# Antibody Fv variants against a Pseudidiomarina DUF3718 protein

The antibody Fv covered a surface of helices and loops on a DUF3718 domain-containing protein from Pseudidiomarina, where a hydrophobic patch adjoined a run of charged and polar residues. All structures and effects described here were computed, and none was measured.

Target sequence: MLKIVSYGLATAMVVSMLTLPANAAPVQYRFASEDIALVFCAYVRDNDTTRLQNKMRELRIRMRDVYTSIRCNGASLVQFALKTDSQDVGSFIVRSVTLKDLREAGDFEWASSEGYTNTAIGQALKERIAAKN

Starting Fv: VH: EVQLVQSGAEVKKPGSSVKVSCKASGGTRRGYDISWVRQAPGQGLEWMGGIFIRSGWTNYAQKFQGRVTITADESTSTAYMELSSLRSEDTAVYYCARNDKFGGYSFASWGQGTLVTVSS VL: NFMLTQPHSVSESPGKTVTISCTRSSGSIEIDAVYWYQQRPGSAPTTVIYRNDKRPSGVPDRFSGSIDSSSNSASLTISGLKTEDEADYYCQSFDVSVDELVFGGGTKLTVL

Modelled complex:
């Protein structure tokens, strides 16, 4: 079962029995009982695209399924990647989420105002905005 | 292949400040960070804080918040750690260490260490 | 805000195998990657394992790292022990929730 990460409650992301008493079986998932947002934030900080992709595959989710729900110390995954100079993983994320979500997060404007336009992530954002979607 | 060379040993009075430098040579110029780690005589390693060189973003261990300042000059590939309000408990070897984000290493390279002695 | 706990010391004979544990006190060991450092007396530390189980270039393959989720711990295993392996060993992880690095207390390995 996919662990659902509710990001109106990002700090409560250990969600095995976690949400309302649905018929979820949290004991069954003790081995994978991790905070999904913290895991993704950790892999982004480490610039570890491979472990991020493997975790997504393990959980059967796409970045677009969780992008708007995850904050890393208040930043979007793309903004957090820029702050930590995690250019490989950040570029992957920019190409893996919807243009709508990038626009609504204000990721390009944030990257531009903070001086990151001359980075791999900044260029990937520029390419996405230039697309006619 | 990255070398980190630190400034020399220092003897300081309580209440003063020390600023240690760490110059990097070699390695890639892609993203990396520099951390400062200290080791009191006979004790373990203690992380003080770090800086992501390109972004300038810093974080500090809570224990040192307000006393430590970490800066960097990307043009000279040099990081600095300044510790203020020194106490005898601050006597330690201070290391800088570099994490090359594209190699996946945390602290792939360590400086030689800088002994700071705080005594009356 | 987790701690990493290591045994204070371990000893073993040359040619044998030793395992040094590193137990994470809260949150899953799988969240933040574990790194291992060797420090010989009078020297700066050097990396022997990164990202749980990977060796830097130049580190002998008798050094290996692993993660065990059931005990919430990481392990450094050194096989074919040599007298030159006598050193202090530190595990390290990263608490992304508070942006702090965490070191274990260190383990003195004696090769007798």
């Amino acid at each position: 079962m996919l662990k659902i990460v509710s990001y109106g409650l990002a700090t409560a992301m250990v969600v095995s029995m976690l949400t309302l008493p649905a018929n979820a079986a949290p004991v069954q998932y003790r081995f994978a009982s991790e905070d999904i947002a913290l895991v993704f934030c950790a892999y982004v900080r480490d610039n570890d695209t491979t472990r991020l992709q493997n975790k997504m595959r393990e959980l059967r989710i796409r970045m677009r399924d969780v992008y708007t729900s995850i904050r890393c110390n208040g930043a979007s995954l793309v903004q957090f990647a820029l702050k930590t100079d995690s250019q490989d993983v950040g570029s992957f994320i920019v190409r893996s989420v919807t243009l709508k979500d990038l626009r609504e997060a204000g990721d390009f404007e944030w990257a531009s105002s903070e001086g990151y336009t001359n980075t791999a992530i900044g260029q990937a954002l520029k390419e996405r905005i230039a697309a006619k979607n | 292949e990255v070398q980190l060379v630190q400034s020399g040993a220092e003897v300081k009075k309580p209440g003063s400040s020390v600023k240690v430098s760490c110059k990097a040579s070699g390695g890639t110029r892609r993203g990396y960070d520099i951390s400062w780690v200290r080791q009191a005589p006979g004790q373990g390693l203690e992380w003080m804080g770090g800086i992501f060189i390109r972004s300038g973003w810093t974080n500090y261990a809570q224990k040192f918040q307000g006393r430590v300042t970490i800066t960097a000059d990307e043009s000279t590939s040099t990081a600095y750690m300044e510790l203020s309000s020194l106490r005898s408990e601050d006597t330690a070897v201070y290391y800088c260490a570099r994490n090359d984000k594209f190699g996946g290493y945390s602290f792939a390279s360590w400086g030689q260490g800088t002994l700071v002695t705080v005594s009356s | 805000n987790f701690m990493l706990t290591q045994p204070h010391s371990v000893s073993e004979s040359p040619g044998k195998t030793v395992t040094i544990s590193c137990t994470r006190s809260s949150g899953s060991i799988e969240i933040d990657a574990v790194y291992w450092y060797q420090q010989r007396p009078g020297s700066a530390p050097t990396t022997v394992i990164y990202r749980n189980d990977k060796r830097p270039s130049g580190v002998p393959d008798r050094f290996s790292g692993s993660i065990d989720s059931s005990s919430n711990s990481a392990s450094l295993t050194i096989s074919g022990l040599k007298t030159e392996d006598e050193a202090d060993y530190y595990c390290q992880s990263f608490d992304v929730s508070v942006d702090e690095l965490v070191f274990g207390g260190g383990t003195k390995l004696t090769v007798l």

Binder residues carry the prefix H: (heavy chain) or L: (light chain), and target residues have none. Numbering is sequential along each chain.

In the starting model, L:I31 and L:V96 covered the patch formed by L38, V39, C41, A42 and F80. L:D99 formed a salt bridge with R45, while H:R30, H:R54 and L:R51 paired with D88, D85 and D48, respectively. H:W57 lay against K83 and T84. Each variant was made from and compared with the reference, the best design up to that point.

1. When L:A33→S was introduced, the predicted complex was far weaker. The CDR-L1 alanine had only grazed D46 and R51. Serine added a hydroxyl near these polar residues, yet no reliable binding pose emerged, a loss that the original contacts did not explain.

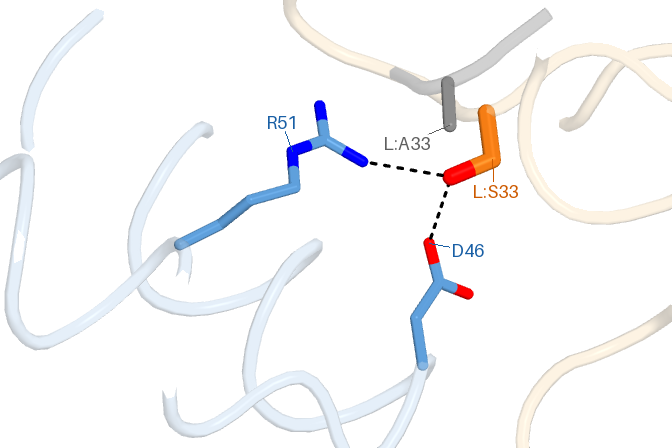
L:A33→S beside D46 and R51, with the old side chain in gray, the new one in orange and target residues in blue. Throughout, dashed lines are the polar contacts of just the one model drawn; a bond that most other predictions lack is treated as absent in the text.

2. Here L:S97→Y sharply lowered predicted binding. The CDR-L3 serine had made marginal contact with L38, and the variant could not be placed on the target with confidence. An aromatic ring may have been too bulky for this edge of the hydrophobic patch.

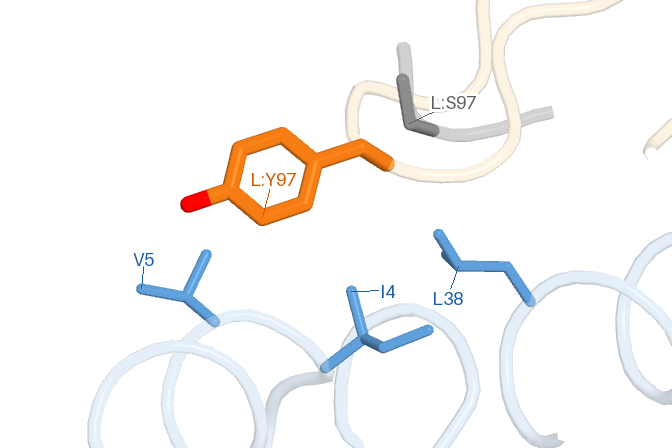
L:S97→Y with target residues I4, V5 and L38.

3. With L:R51→N in place, modelled binding was far weaker than for the reference. The CDR-L2 arginine had rested against D48, formed a salt bridge with it and hydrogen-bonded to the D46 backbone. The shorter, neutral asparagine probably could not replace these interactions, and the pose became uncertain.

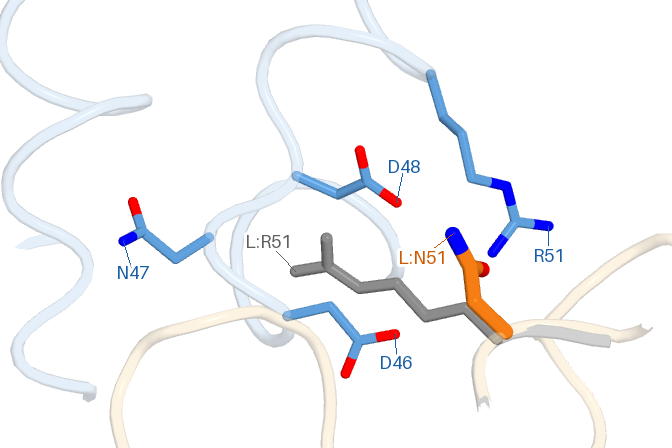
L:R51→N laid onto the reference pose, near D46, N47, D48 and R51.

4. For the H:G31→R variant, computed binding was far weaker than that of the reference. The CDR-H1 glycine had sat at the fringe of D85. Although arginine could in principle pair with that aspartate, no dependable pose resulted, suggesting that the loop needed glycine's small size or backbone freedom.

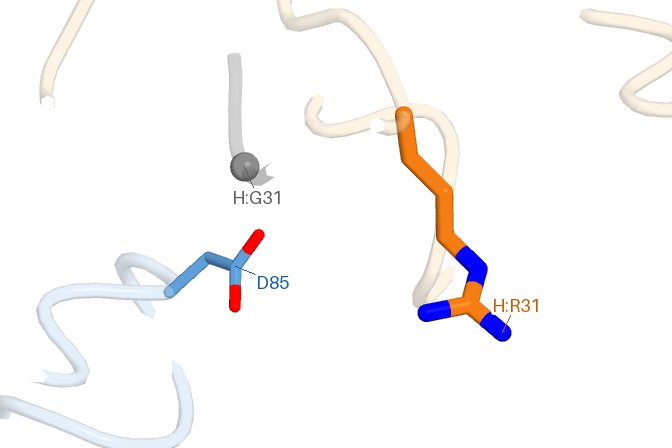
H:G31→R laid onto the reference pose, beside D85.

5. When H:R54→Y was introduced, the modelled complex was much weaker. The CDR-H2 arginine had lain against D85 in a salt bridge, whereas tyrosine gave no well-defined complex. Its large, neutral ring may have fitted poorly beside this acidic loop residue.

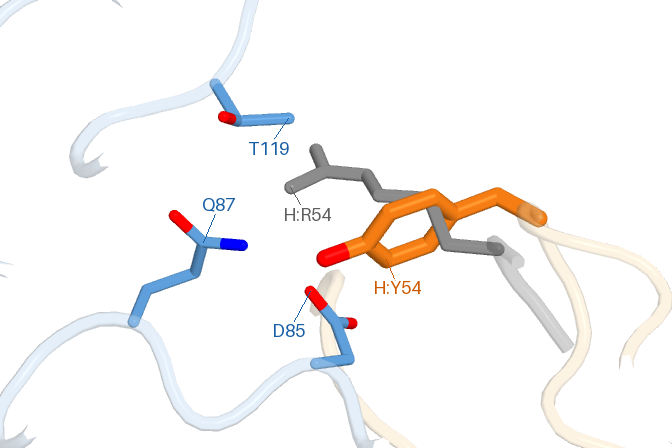
H:R54→Y overlaid on the reference pose, with D85, Q87 and T119.

6. Here H:K101→V greatly lowered expected binding. The CDR-H3 lysine had reached past N47, touching it, to donate a hydrogen bond to the R45 backbone. Valine has neither that length nor a side-chain donor, which plausibly explained why no trustworthy pose remained.

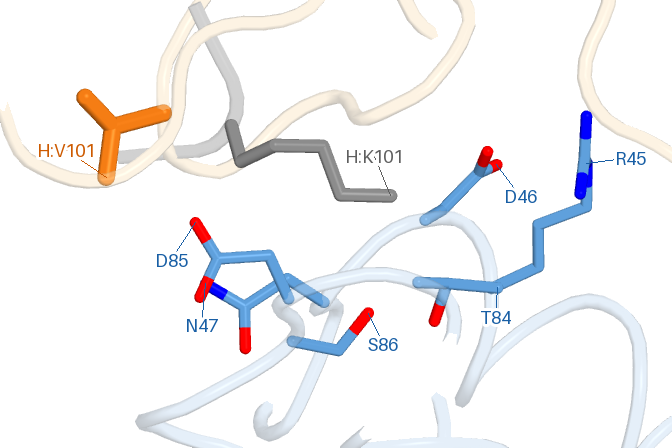
H:K101→V laid onto the reference pose, among R45 to N47 and T84 to S86.

7. With H:G31→L and L:Y35→A in place, predicted binding was far weaker than for the reference. The glycine had only brushed D85, as the CDR-L1 tyrosine had D46, and the variant lacked a reliable pose. Added bulk in CDR-H1, loss of the aromatic ring or both could have been responsible.

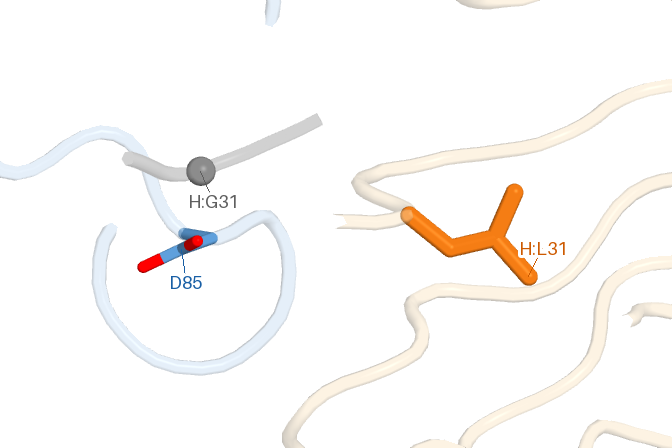
H:G31→L overlaid on the reference pose, next to D85.

8. For the variant combining H:D33→E and L:A33→S, predicted binding was far stronger than that of the reference. The CDR-H1 aspartate had made no lasting target contact, but glutamate, one methylene longer, formed a salt bridge with R45. L:S33 hydrogen-bonded to D46 and R51, which alanine had only grazed. Elsewhere, the backbones of H:K101 and L:V96 gained hydrogen bonds to N47 and N73, respectively, and L:I31 met D35. Since serine alone had fared badly in variant 1, the glutamate probably secured a pose in which the hydroxyl could find partners. Both mutations were carried forward in the new reference.

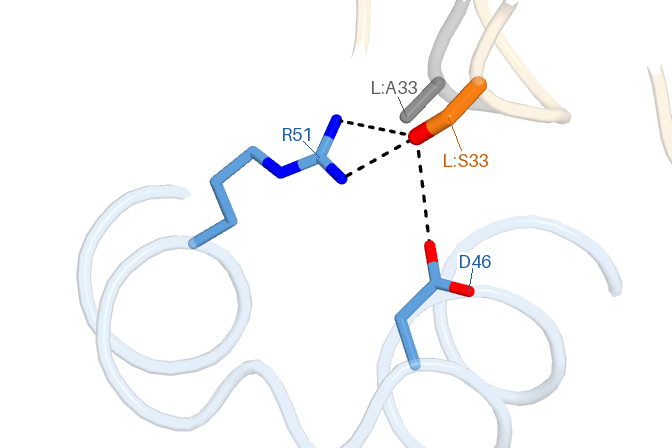
L:A33→S in variant 8, with D46 and R51.

9. When L:S33→Y and L:V96→Y were introduced, the computed complex was weaker. L:Y33 exchanged the serine's hydrogen bonds for one to D48 and packing against R51. In CDR-L3, L:Y96 kept L38 and A42 but lost C41, F80 and the backbone bond to N73. The pose shifted, bringing L:D32 near the like-charged D46 and breaking the hydrogen bonds from L:R51 to D46 and L:D99 to N73. One or both rings may have been too large for the earlier fit.

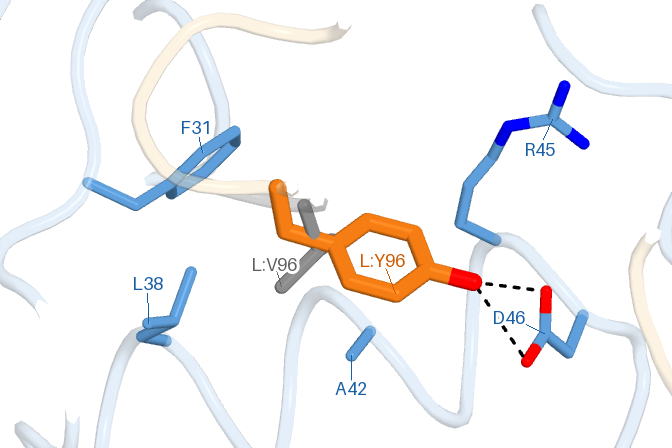
L:V96→Y with the old binder laid onto the new pose, near F31, L38, A42, R45 and D46.

10. Here L:D32→M lowered predicted binding. The CDR-L1 aspartate had scarcely touched A42, whereas methionine settled against A42 and Y43, and the neighboring backbone gained hydrogen bonds to Y43 and R51. However, the Fv shifted, and packing was lost between H:R54 and D85, H:S55 and Y116, and L:I31 and D35. Those losses apparently outweighed the local gains.

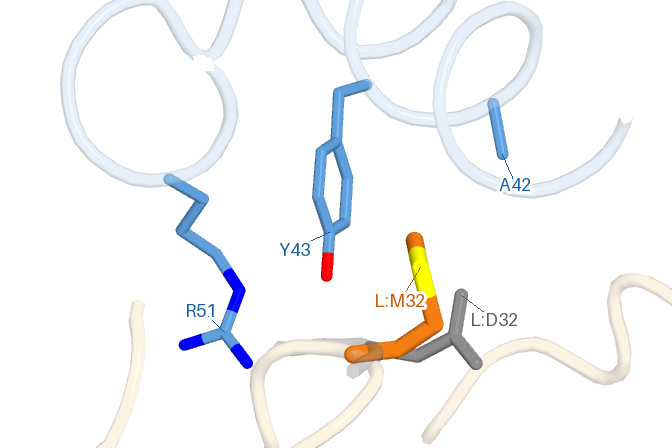
L:D32→M with the old binder laid onto the new pose, beside A42, Y43 and R51.

11. With L:V98→S in place, modelled binding was about the same as for the reference. The CDR-L3 valine had only skimmed N73, and serine made no persistent contact, consistent with a peripheral position. H:F52 gained packing against R45 without evident benefit, and the mutation was not kept.

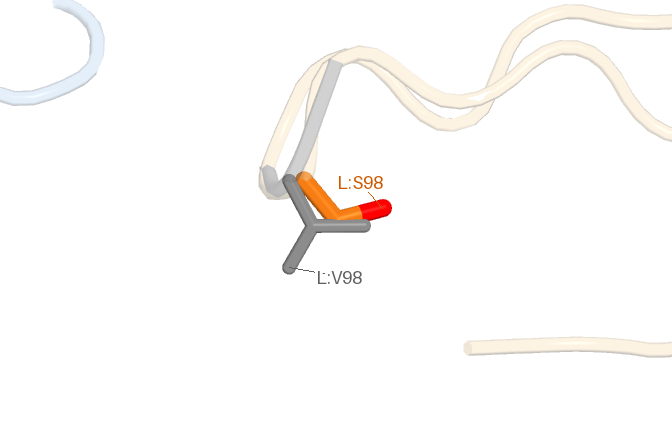
L:V98→S, with no target residue close enough to be drawn.

12. For the variant carrying H:G31→P and H:F52→L, expected binding was far weaker than that of the reference. The glycine backbone had hydrogen-bonded to D85, and the CDR-H2 phenylalanine had rested on T84. The variant could not be positioned reliably. Proline restricts the backbone and lacks an amide hydrogen, making it a plausible cause, but its effect was not separated from the leucine's.

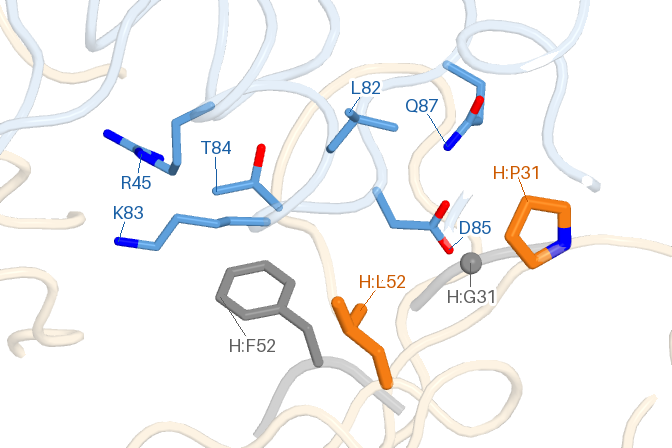
H:G31→P and H:F52→L, with R45, L82 to D85 and Q87.

13. When H:F52→N and H:R54→H were introduced, the predicted complex was tighter. Asparagine touched D85 where phenylalanine had touched T84, and histidine stayed against D85 without the arginine's salt bridge. H:S55 and H:W57 lost packing against K83 and F80, respectively, and L:R51 lost its bond to the D46 backbone. These changes did not explain the gain. The double mutant became the reference.

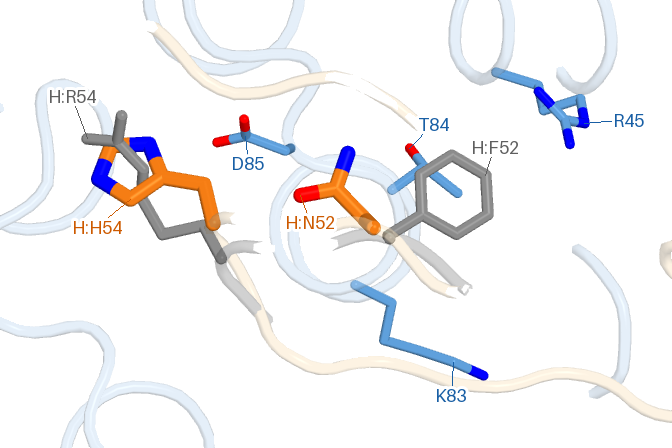
H:F52→N and H:R54→H, with R45, K83, T84 and D85.

14. Here H:N52→F kept computed binding about steady. The restored ring contacted T84 in place of D85, the backbones of H:H54 and H:S55 bonded to D85, and H:S55 again lay against K83. This variant differed from variant 8 only by H:H54, suggesting that histidine had supplied the gain in variant 13. The reference retained H:N52.

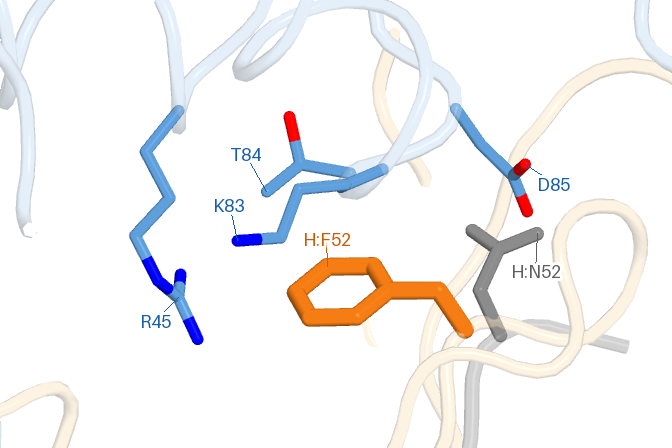
H:N52→F near R45, K83, T84 and D85.

15. With H:G104→A in place, predicted binding was far weaker than for the reference. The CDR-H3 glycine had lightly touched D46 and N47, and alanine left the pose unresolved. Even one methyl group may have crowded this approach or altered the loop's shape.

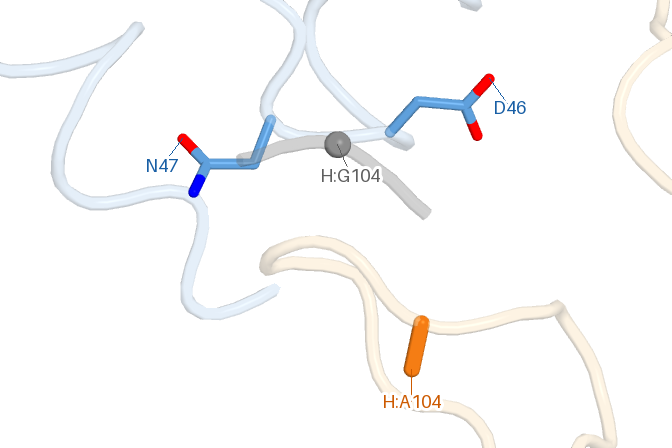
H:G104→A laid onto the reference pose, beside D46 and N47.

16. For the variant with H:K101→N and L:F94→Y, modelled binding was far weaker than that of the reference. Asparagine kept the lysine's hydrogen bonds to R45, N47, T84 and S86 and removed a positive charge near R45, but it lost packing against D46 and N47. The CDR-L3 tyrosine lay on R45, as phenylalanine had. The pose shifted, with CDR-H2 gaining contacts at G115 and Y116 while losing others at K83 and D85. Either mutation could have driven the decline.

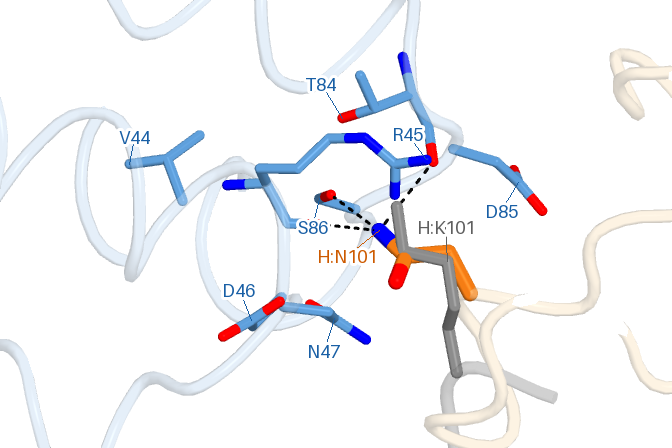
H:K101→N among V44 to N47 and T84 to S86.

17. When H:N52→S was introduced, the computed complex was tighter. Serine sat against T84, whereas asparagine had contacted D85. Phenylalanine had also reached T84 without benefit, so that contact alone did not explain the gain, and a smaller side chain may simply have fitted more easily. The mutation was kept.

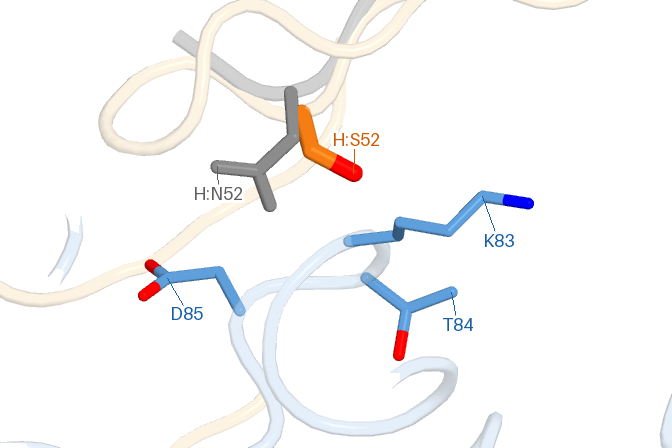
H:N52→S with K83, T84 and D85.

Variant 17 was the best design overall, carrying H:D33→E, H:F52→S, H:R54→H and L:A33→S. Its predicted binding was far stronger than that of the starting Fv, and its interface was modelled with confidence.

Final Fv: VH: EVQLVQSGAEVKKPGSSVKVSCKASGGTRRGYEISWVRQAPGQGLEWMGGISIHSGWTNYAQKFQGRVTITADESTSTAYMELSSLRSEDTAVYYCARNDKFGGYSFASWGQGTLVTVSS VL: NFMLTQPHSVSESPGKTVTISCTRSSGSIEIDSVYWYQQRPGSAPTTVIYRNDKRPSGVPDRFSGSIDSSSNSASLTISGLKTEDEADYYCQSFDVSVDELVFGGGTKLTVL

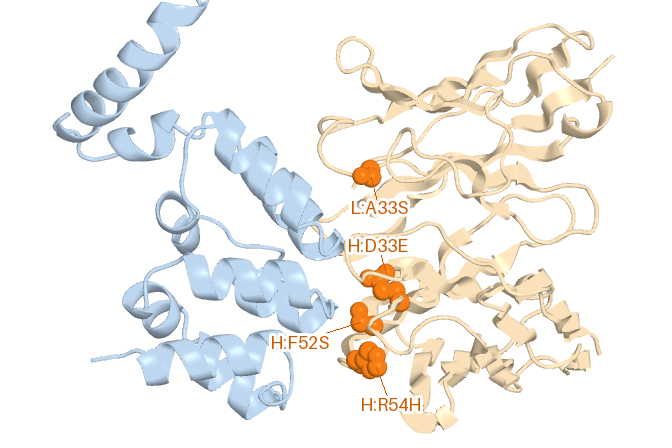
The final complex, with the target in pale blue, the binder in pale orange and side chains that differ from the start as orange spheres.

The predictions favored a binder that surrounded R45 and followed the adjoining backbone. Glutamate at H:33 supplied a negative charge with enough reach, L:F94 provided aromatic packing, and the long H:K101 hydrogen-bonded to S86 and the backbones of R45 and T84. H:G104 and H:Y105 paired backbone to backbone with N47 and D46. Nearby, the models preferred arginine at L:51 opposite D48, while serine at L:33, bonded to R51, was favored only alongside H:E33.

On the flanks, the favored design covered the hydrophobic patch with the aliphatic L:I31 and L:V96, and met K83 to D85 with small serines at H:52 and H:55, histidine at H:54 and tryptophan at H:57. The predictions argued against replacing the glycines at H:31 and H:104, shortening H:K101 or L:R51, placing tyrosine at H:54 or L:97 or jointly at L:33 and L:96, and adding local packing at L:32 at the expense of the wider interface.